# Design review of a minibinder against a DUF3224 protein

The starting design was a 63-residue minibinder that laid two helices across the strands and adjoining loops of its target, a DUF3224 domain-containing protein from Streptomycetaceae. All structures and binding outcomes here were predicted by computer, and none was measured.

Target sequence: MGAVASGSFELTAFEPVETEEHEGASFGRVRIAKTFTGGLNGRSEVRMLSVGGASGGPASYVAVEHVTGELDGRAGSFVLQHAAWDTTGVTIRVVPGTGAGGLAGITGEFRLAVDESGTHTYVLEYELG

Starting design: SREGSREFDKLPLSYLKMMLKWVQRQREKYGYDNPRLAKQEKWVRKQIKGLKAKIEEREREEQ

The two are predicted to dock like this:
Amino acid sequence: MGAVASGSFELTAFEPVETEEHEGASFGRVRIAKTFTGGLNGRSEVRMLSVGGASGGPASYVAVEHVTGELDGRAGSFVLQHAAWDTTGVTIRVVPGTGAGGLAGITGEFRLAVDESGTHTYVLEYELG
Amino acid sequence: SREGSREFDKLPLSYLKMMLKWVQRQREKYGYDNPRLAKQEKWVRKQIKGLKAKIEEREREEQ
Repeated sequence: MGAVASGSFELTAFEPVETEEHEGASFGRVRIAKTFTGGLNGRSEVRMLSVGGASGGPASYVAVEHVTGELDGRAGSFVLQHAAWDTTGVTIRVVPGTGAGGLAGITGEFRLAVDESGTHTYVLEYELG
Repeated sequence: SREGSREFDKLPLSYLKMMLKWVQRQREKYGYDNPRLAKQEKWVRKQIKGLKAKIEEREREEQ
């Protein structure tokens, strides 16, 4: 039986660690850190690779995000995988097999948004397996 | 999901603006002469400019 956790997050680090212009592509290797509140209470570290064209502006990225904390009161950790396209949106999923502690066996899908007040929000739909 | 695509366009711009603020704070803390941080800011500003242009072009084509 599935569950839904929601809340907000803040970015506590957002560093373009390496950047490169190469043959008409603009690349970034980005490190992001987050703090989550709500149904998920914890922190994460994101390892992102992004690319855009010669004029800049991200066209696509992939990332892995290691989340550590409590999810609806269960302490543990898991990995999210991000894939984002300029015209198709973003897909964020729990990587099966990466759950640890009280979150062993977790699977799910994750969504991000910015609300009308500018707050970053999330919804995680998950199952423990 | 289709509405999520338009929200996604605004979400990356919000993220890039936050990245710019982060880099600017690093430059204030560690010095404006630091070439690595200066390169980071230039890169972020390029990404913001490019994304704004993509959004504006997309909106013109939809009208």

On binder helix 1, Y15, M18, M19, W22 and V23 covered a largely nonpolar patch around target L11, F14 and P16, while binder F8 and L16 met target V90 and P58, respectively. On helix 2, binder W43 lay against target P16, T19, F27 and G28, and binder K46, Q47 and K54 hydrogen-bonded to the backbone of the target's A54–P58 loop.

Trial 1. Together, the binder mutations F8Y and Q40E were predicted to destabilize the complex, leaving the starting design as the incumbent, or best so far. Binder F8 had rested on target V90, and binder Q40 had hydrogen-bonded to target E15 and the P16 backbone. The variant could not be placed reliably, but burying a hydroxyl or setting a negative charge beside target E15 could have been costly.

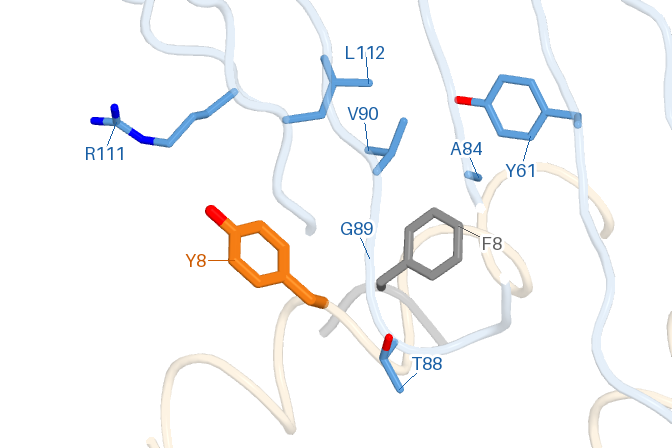
Binder mutation F8Y, with the old side chain gray, the new one orange and target residues including Y61, A84 and V90 blue. Throughout, dashed lines are the polar contacts of just the one model drawn; only those that persist from model to model count as bonds in the text.

Trial 2. S1N left predicted stability about the same and was not kept. The serine, at the binder's N-terminus, had made no lasting contact with the target, which may explain the indifference. The variant's own pose was uncertain.

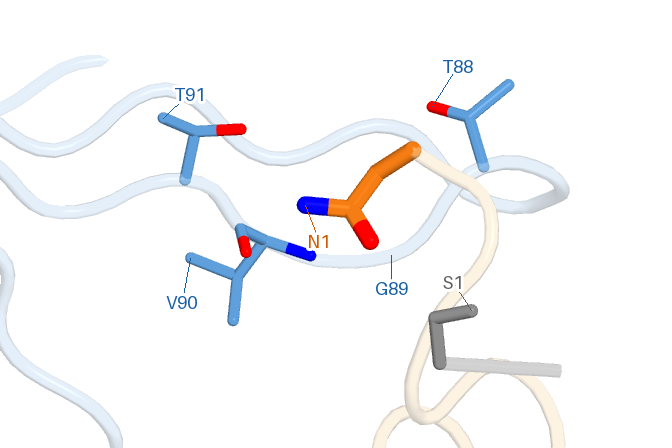
S1N, overlaid on the earlier design's pose, near target T88, G89, V90 and T91.

Trial 3. R36K, on helix 2, made no appreciable difference to predicted stability, and the incumbent stood. The arginine had formed a salt bridge with target E15. Lysine preserved the positive charge, but there was no dependable pose to show whether it kept the bridge.

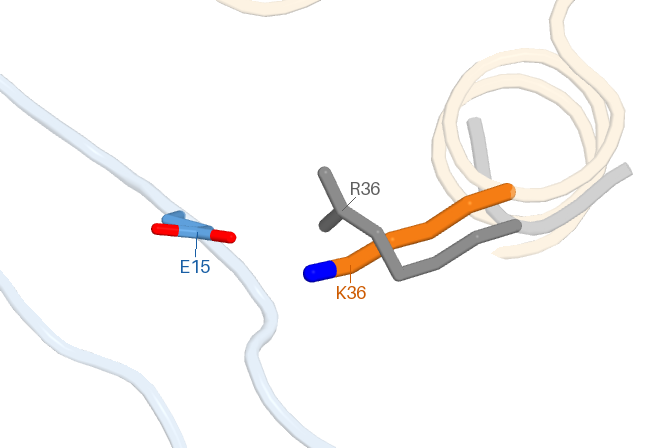
R36K beside target E15.

Trial 4. With W22F, on helix 1, the complex was predicted to be about as stable as before, so tryptophan stayed. The indole had covered target A13, F14 and E15, whereas the smaller ring covered only A13 and F14. An aromatic face over those residues appeared to be enough.

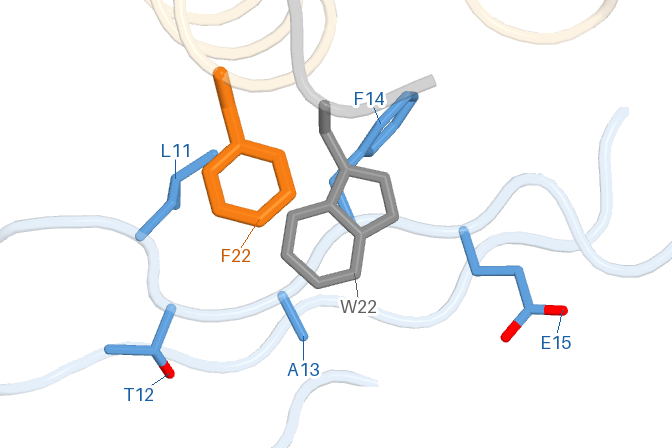
W22F along the target strand from L11 to E15.

Trial 5. S5A and M18F, both on helix 1, were predicted to stabilize the complex and were carried forward. Binder S5 had only grazed target T88, and alanine settled against it. Binder F18 retained methionine's contacts with target L11 and F14, though not H120. Alanine's preference for helices and a rigid ring on the nonpolar patch were both plausible benefits, but neither was tested alone.

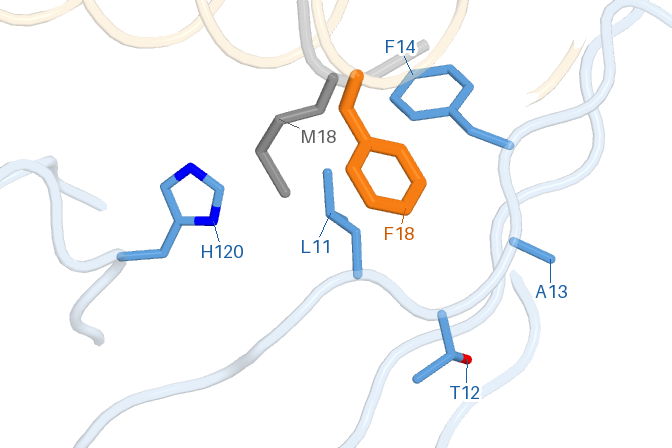
M18F with target L11, F14, H120 and their neighbours.

Trial 6. A5Y, F18I, G50Q and K54V were predicted to destabilize the complex severely and were discarded. In the incumbent, binder A5 met target T88, binder F18 covered target L11 and F14, binder G50 skimmed target S55–G57, and binder K54 hydrogen-bonded to the target P58 backbone. No reliable pose emerged. Valine could not supply lysine's side-chain hydrogen bond, but crowding at binder positions 5 and 50 or loss of the ring could also have contributed.

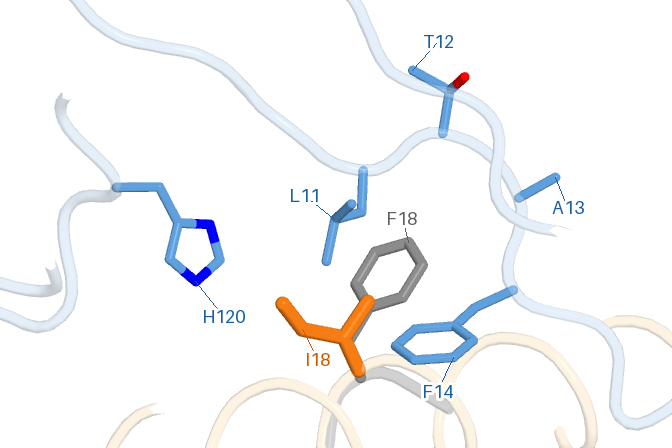
F18I with target L11 through F14 and H120.

Trial 7. Q40D, on helix 2, was predicted to destabilize the complex, and the incumbent remained. Aspartate still touched target P16 but lacked the amide with which glutamine had donated a hydrogen bond to that residue's backbone. Binder K46 also lost its hold on target A54 and S55. These uncompensated losses probably accounted for the setback in this background.

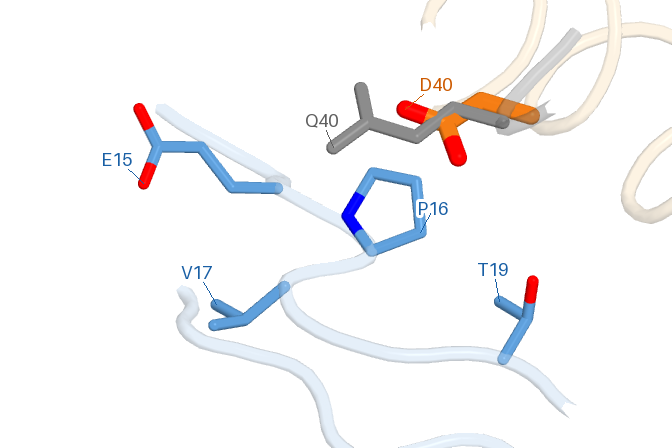
Q40D near target E15, P16, V17 and T19.

Trial 8. A large destabilization was predicted for A38V with W43Y, both on helix 2, and neither was kept. Binder A38 had no steady partner, whereas W43 spanned target P16, T19, F27 and G28 and hydrogen-bonded to target S26 and the F27 backbone. Losing the broad indole was the likelier cause, although the mutations were not separated and the variant's placement was unresolved.

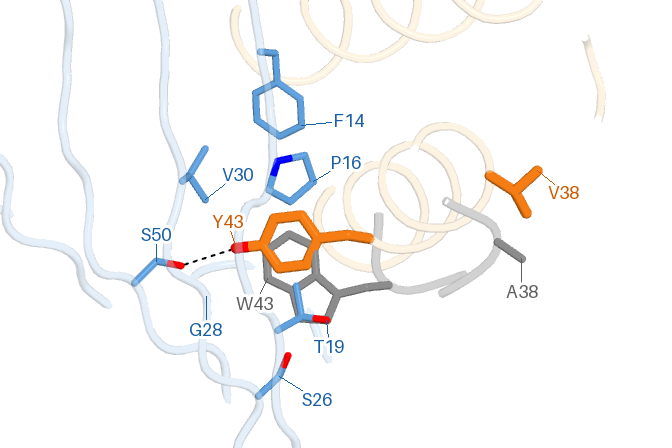
W43Y and A38V with target residues including P16, T19, S26 and G28.

Trial 9. L16D on helix 1 and R58T on helix 2 were predicted to destabilize the complex greatly and were dropped. Binder L16 had leaned on target P58, while binder R58 had only brushed target T87. With no trustworthy pose, the cause stayed open, but a carboxylate is a poor substitute for leucine against a nonpolar proline ring.

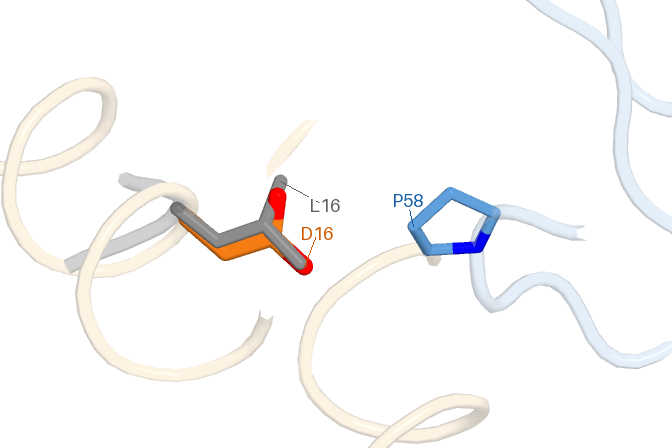
L16D, overlaid on the earlier design's pose, beside target P58.

Trial 10. S1N, R36K, A38K and Q40D were predicted to stabilize the complex, giving a new incumbent. Binder positions 1 and 38 had no steady target contact before or after. Binder R36 had none in the outgoing incumbent either, but K36 hydrogen-bonded to the backbone of target P16 and V17. Binder D40 again touched target P16 without glutamine's hydrogen bond. Singly, Q40D had been unfavorable, and S1N and R36K neutral in the starting design. Lysine may have taken over the backbone bond that aspartate gave up, though a contribution from A38K could not be excluded.

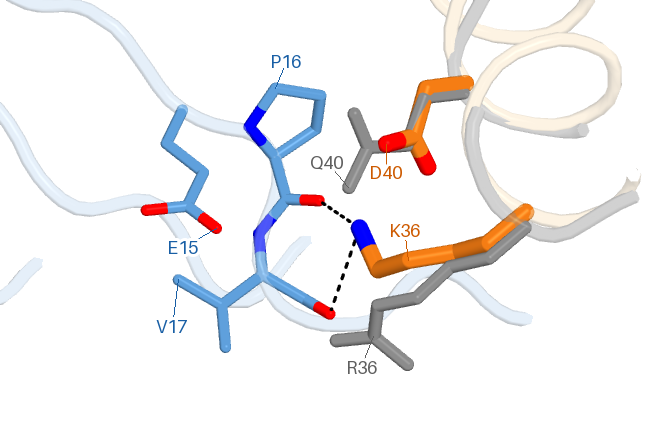
Q40D and R36K beside target E15, P16 and V17.

Trial 11. Pairing A5G with G50Y was predicted to destabilize the complex sharply, so the incumbent held. Binder A5 had sat against target T88, and binder G50 had lain just off target S55–G57. The variant had no well-defined pose. Glycine may have loosened helix 1, and tyrosine may have been too bulky beside the target loop.

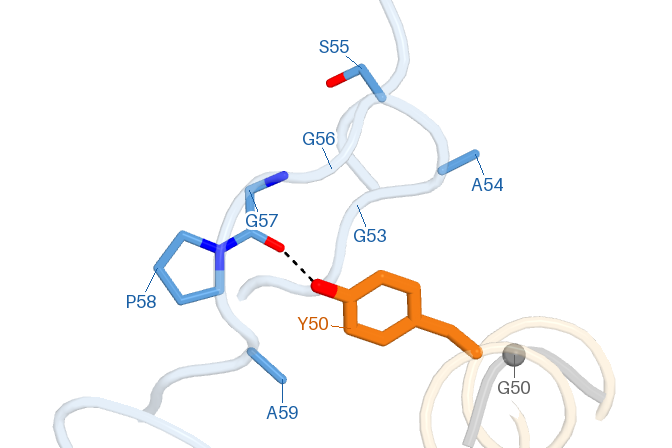
G50Y with the target segment from G53 to A59.

Trial 12. D9G, L11F, K39R and Q47M were predicted to destabilize the complex and were not adopted. Binder G9 lost aspartate's faint touch on target T87, while binder F11 added target A113 to the existing L112 and V114 contacts. Binder R39 lost lysine's hydrogen bond to the target T19 backbone. Binder M47 lay along target G56–P58 but gave up glutamine's hydrogen bonds to target S26 and G57. Among other shifts, target S26 bonded to binder K46 in place of W43. The added nonpolar contact apparently did not repay the lost polar bonds.

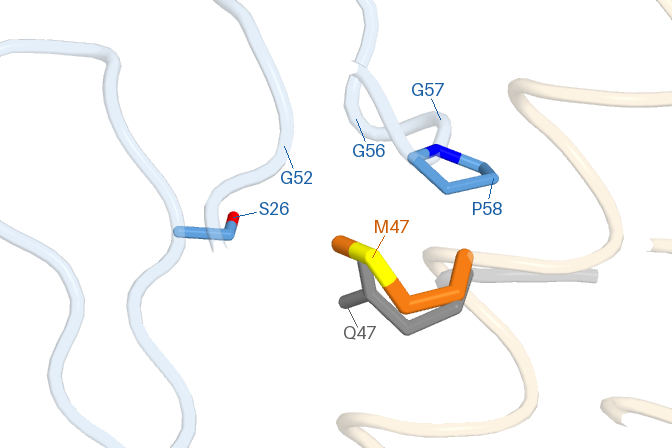
Q47M with target S26, G52, G56, G57 and P58.

Trial 13. D9H, L11F, K39H and G50R gave a complex predicted to be far less stable, and all were rejected. In the incumbent, binder D9 grazed target T87, binder L11 met target L112 and V114, and binder K39 bonded to the target T19 backbone. The new contacts could not be established. As in trials 6 and 11, a large residue had replaced binder G50, which suggested crowding against target S55–G57.

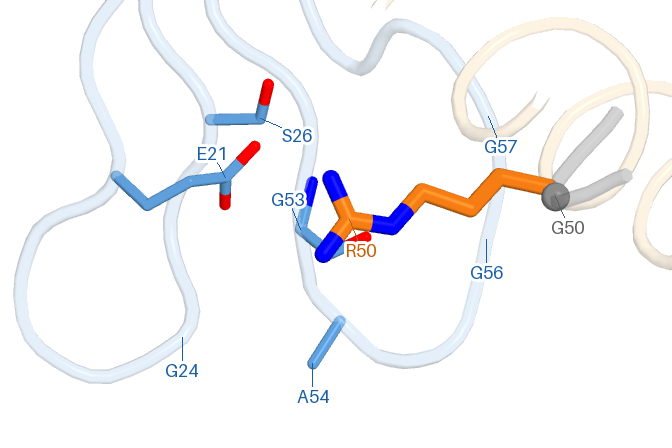
G50R near target residues including E21, S26, G56 and G57.

Trial 14. Q47N and L51V, on helix 2, were predicted to destabilize the complex and were set aside. Binder N47 kept a hydrogen bond to the target G57 backbone but no longer bonded to target S26, presumably because the shorter amide could not reach. Binder position 51 shifted from target T87 to G57 and P58, and binder K54 lost its bond to target G57.

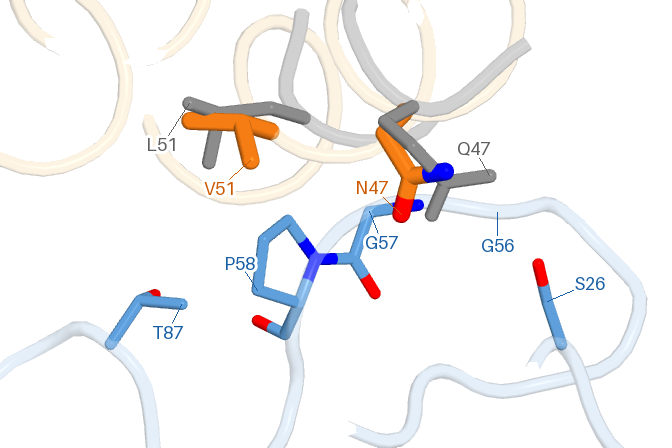
Q47N and L51V with target S26, G56, G57, P58 and T87.

Trial 15. P12M, on helix 1, was predicted to stabilize the complex greatly and entered the incumbent. Proline had made no steady target contact, whereas methionine reached target P58 and Y61. Nearby, binder F8 moved from target T88 and V90 to P58, binder N1 and A5 engaged target T87, and binder L11 left target V114. The flexible nonpolar side chain probably filled unused space, and restoring a backbone NH may also have let the helix seat better.

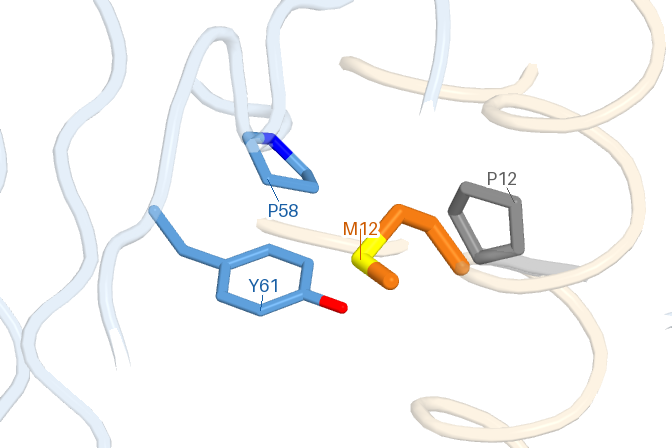
P12M beside target P58 and Y61.

Trial 16. A5S with K54R left predicted stability essentially unchanged, and neither was carried forward. Binder S5 exchanged alanine's packing against target T87 for hydrogen bonds to the backbone of target D86 and T87. Binder R54 preserved lysine's bond to the target P58 backbone and its salt bridge with target D86. Gains elsewhere, such as binder F8 meeting target Y61, may have been offset by binder K46 releasing target A54 and G56.

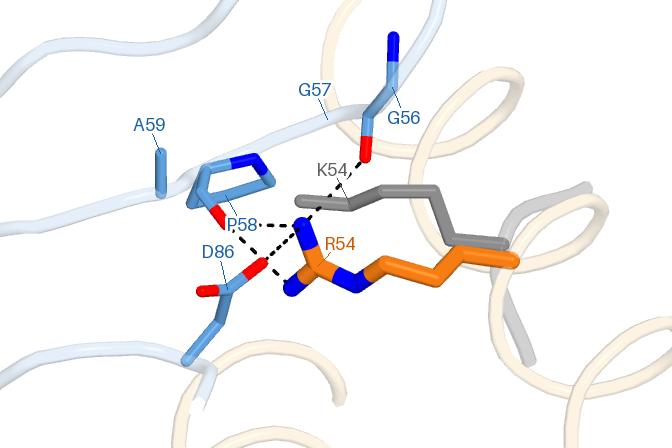
K54R with target G56 through A59 and D86.

Trial 17. W43K, Q47N, L51V and K54Q, all on helix 2, were predicted to destabilize the complex heavily, and the incumbent was retained. Binder K43 only grazed target T19 and E21, giving up tryptophan's broad packing. Binder N47 lost the hydrogen bonds to target S26 and G57, and binder Q54 lost the links to target P58 and D86. Binder position 51 remained marginal, and helix 1 contacts also shifted. Removing several anchors at once was the probable cause.

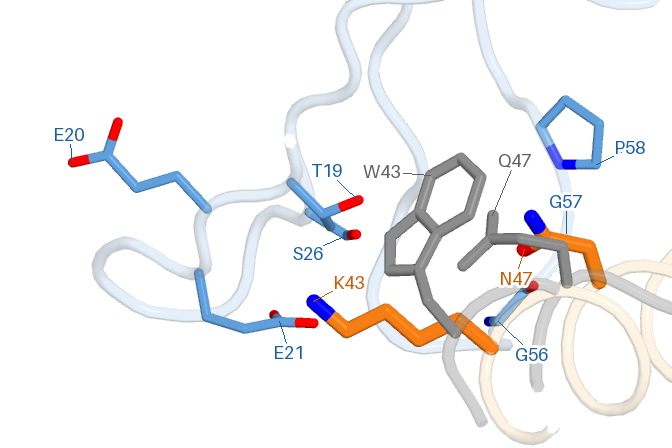
W43K and Q47N with target residues including T19, E21, S26 and G57.

The best design overall came from trial 15. It carried S1N, S5A, P12M, M18F, R36K, A38K and Q40D, and its confidently modelled complex was predicted to be far more stable than the starting one.

Final design: NREGAREFDKLMLSYLKFMLKWVQRQREKYGYDNPKLKKDEKWVRKQIKGLKAKIEEREREEQ

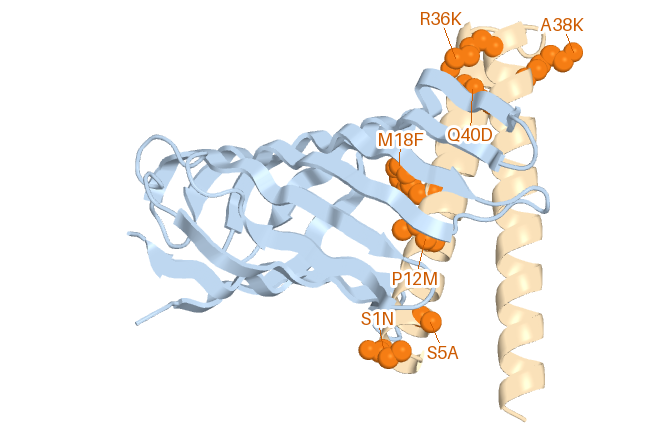
The final complex, with the target pale blue, the binder pale orange and side chains that differ from the start as orange spheres.

On helix 1, the predictions favored nonpolar coverage. The clearest evidence was for methionine at binder position 12, against target P58 and Y61, with binder F8 and L16 also meeting that proline. Aromatic rings at binder positions 15, 18 and 22 covered the strand around target F14, and position 22 accepted either tryptophan or phenylalanine. Small residues, alanine or serine, suited binder position 5.

On helix 2, the favored designs kept tryptophan at position 43 over target P16, T19, F27 and G28, glutamine at 47 to bridge target S26 and G57, and a long positive side chain at 54 for target D86 and the P58 backbone. In the final model, binder K46 and R58 paired with target E21 and D86, respectively, while binder K36 and K39 bonded to the target backbone at P16 and T19.

The predictions disfavored an acid at binder position 40, except for aspartate in the combination that included K36. They also went against variants that enlarged binder G50, put an acid at position 16, or replaced W43 or Q47, although each of those mutations was only ever tried alongside others.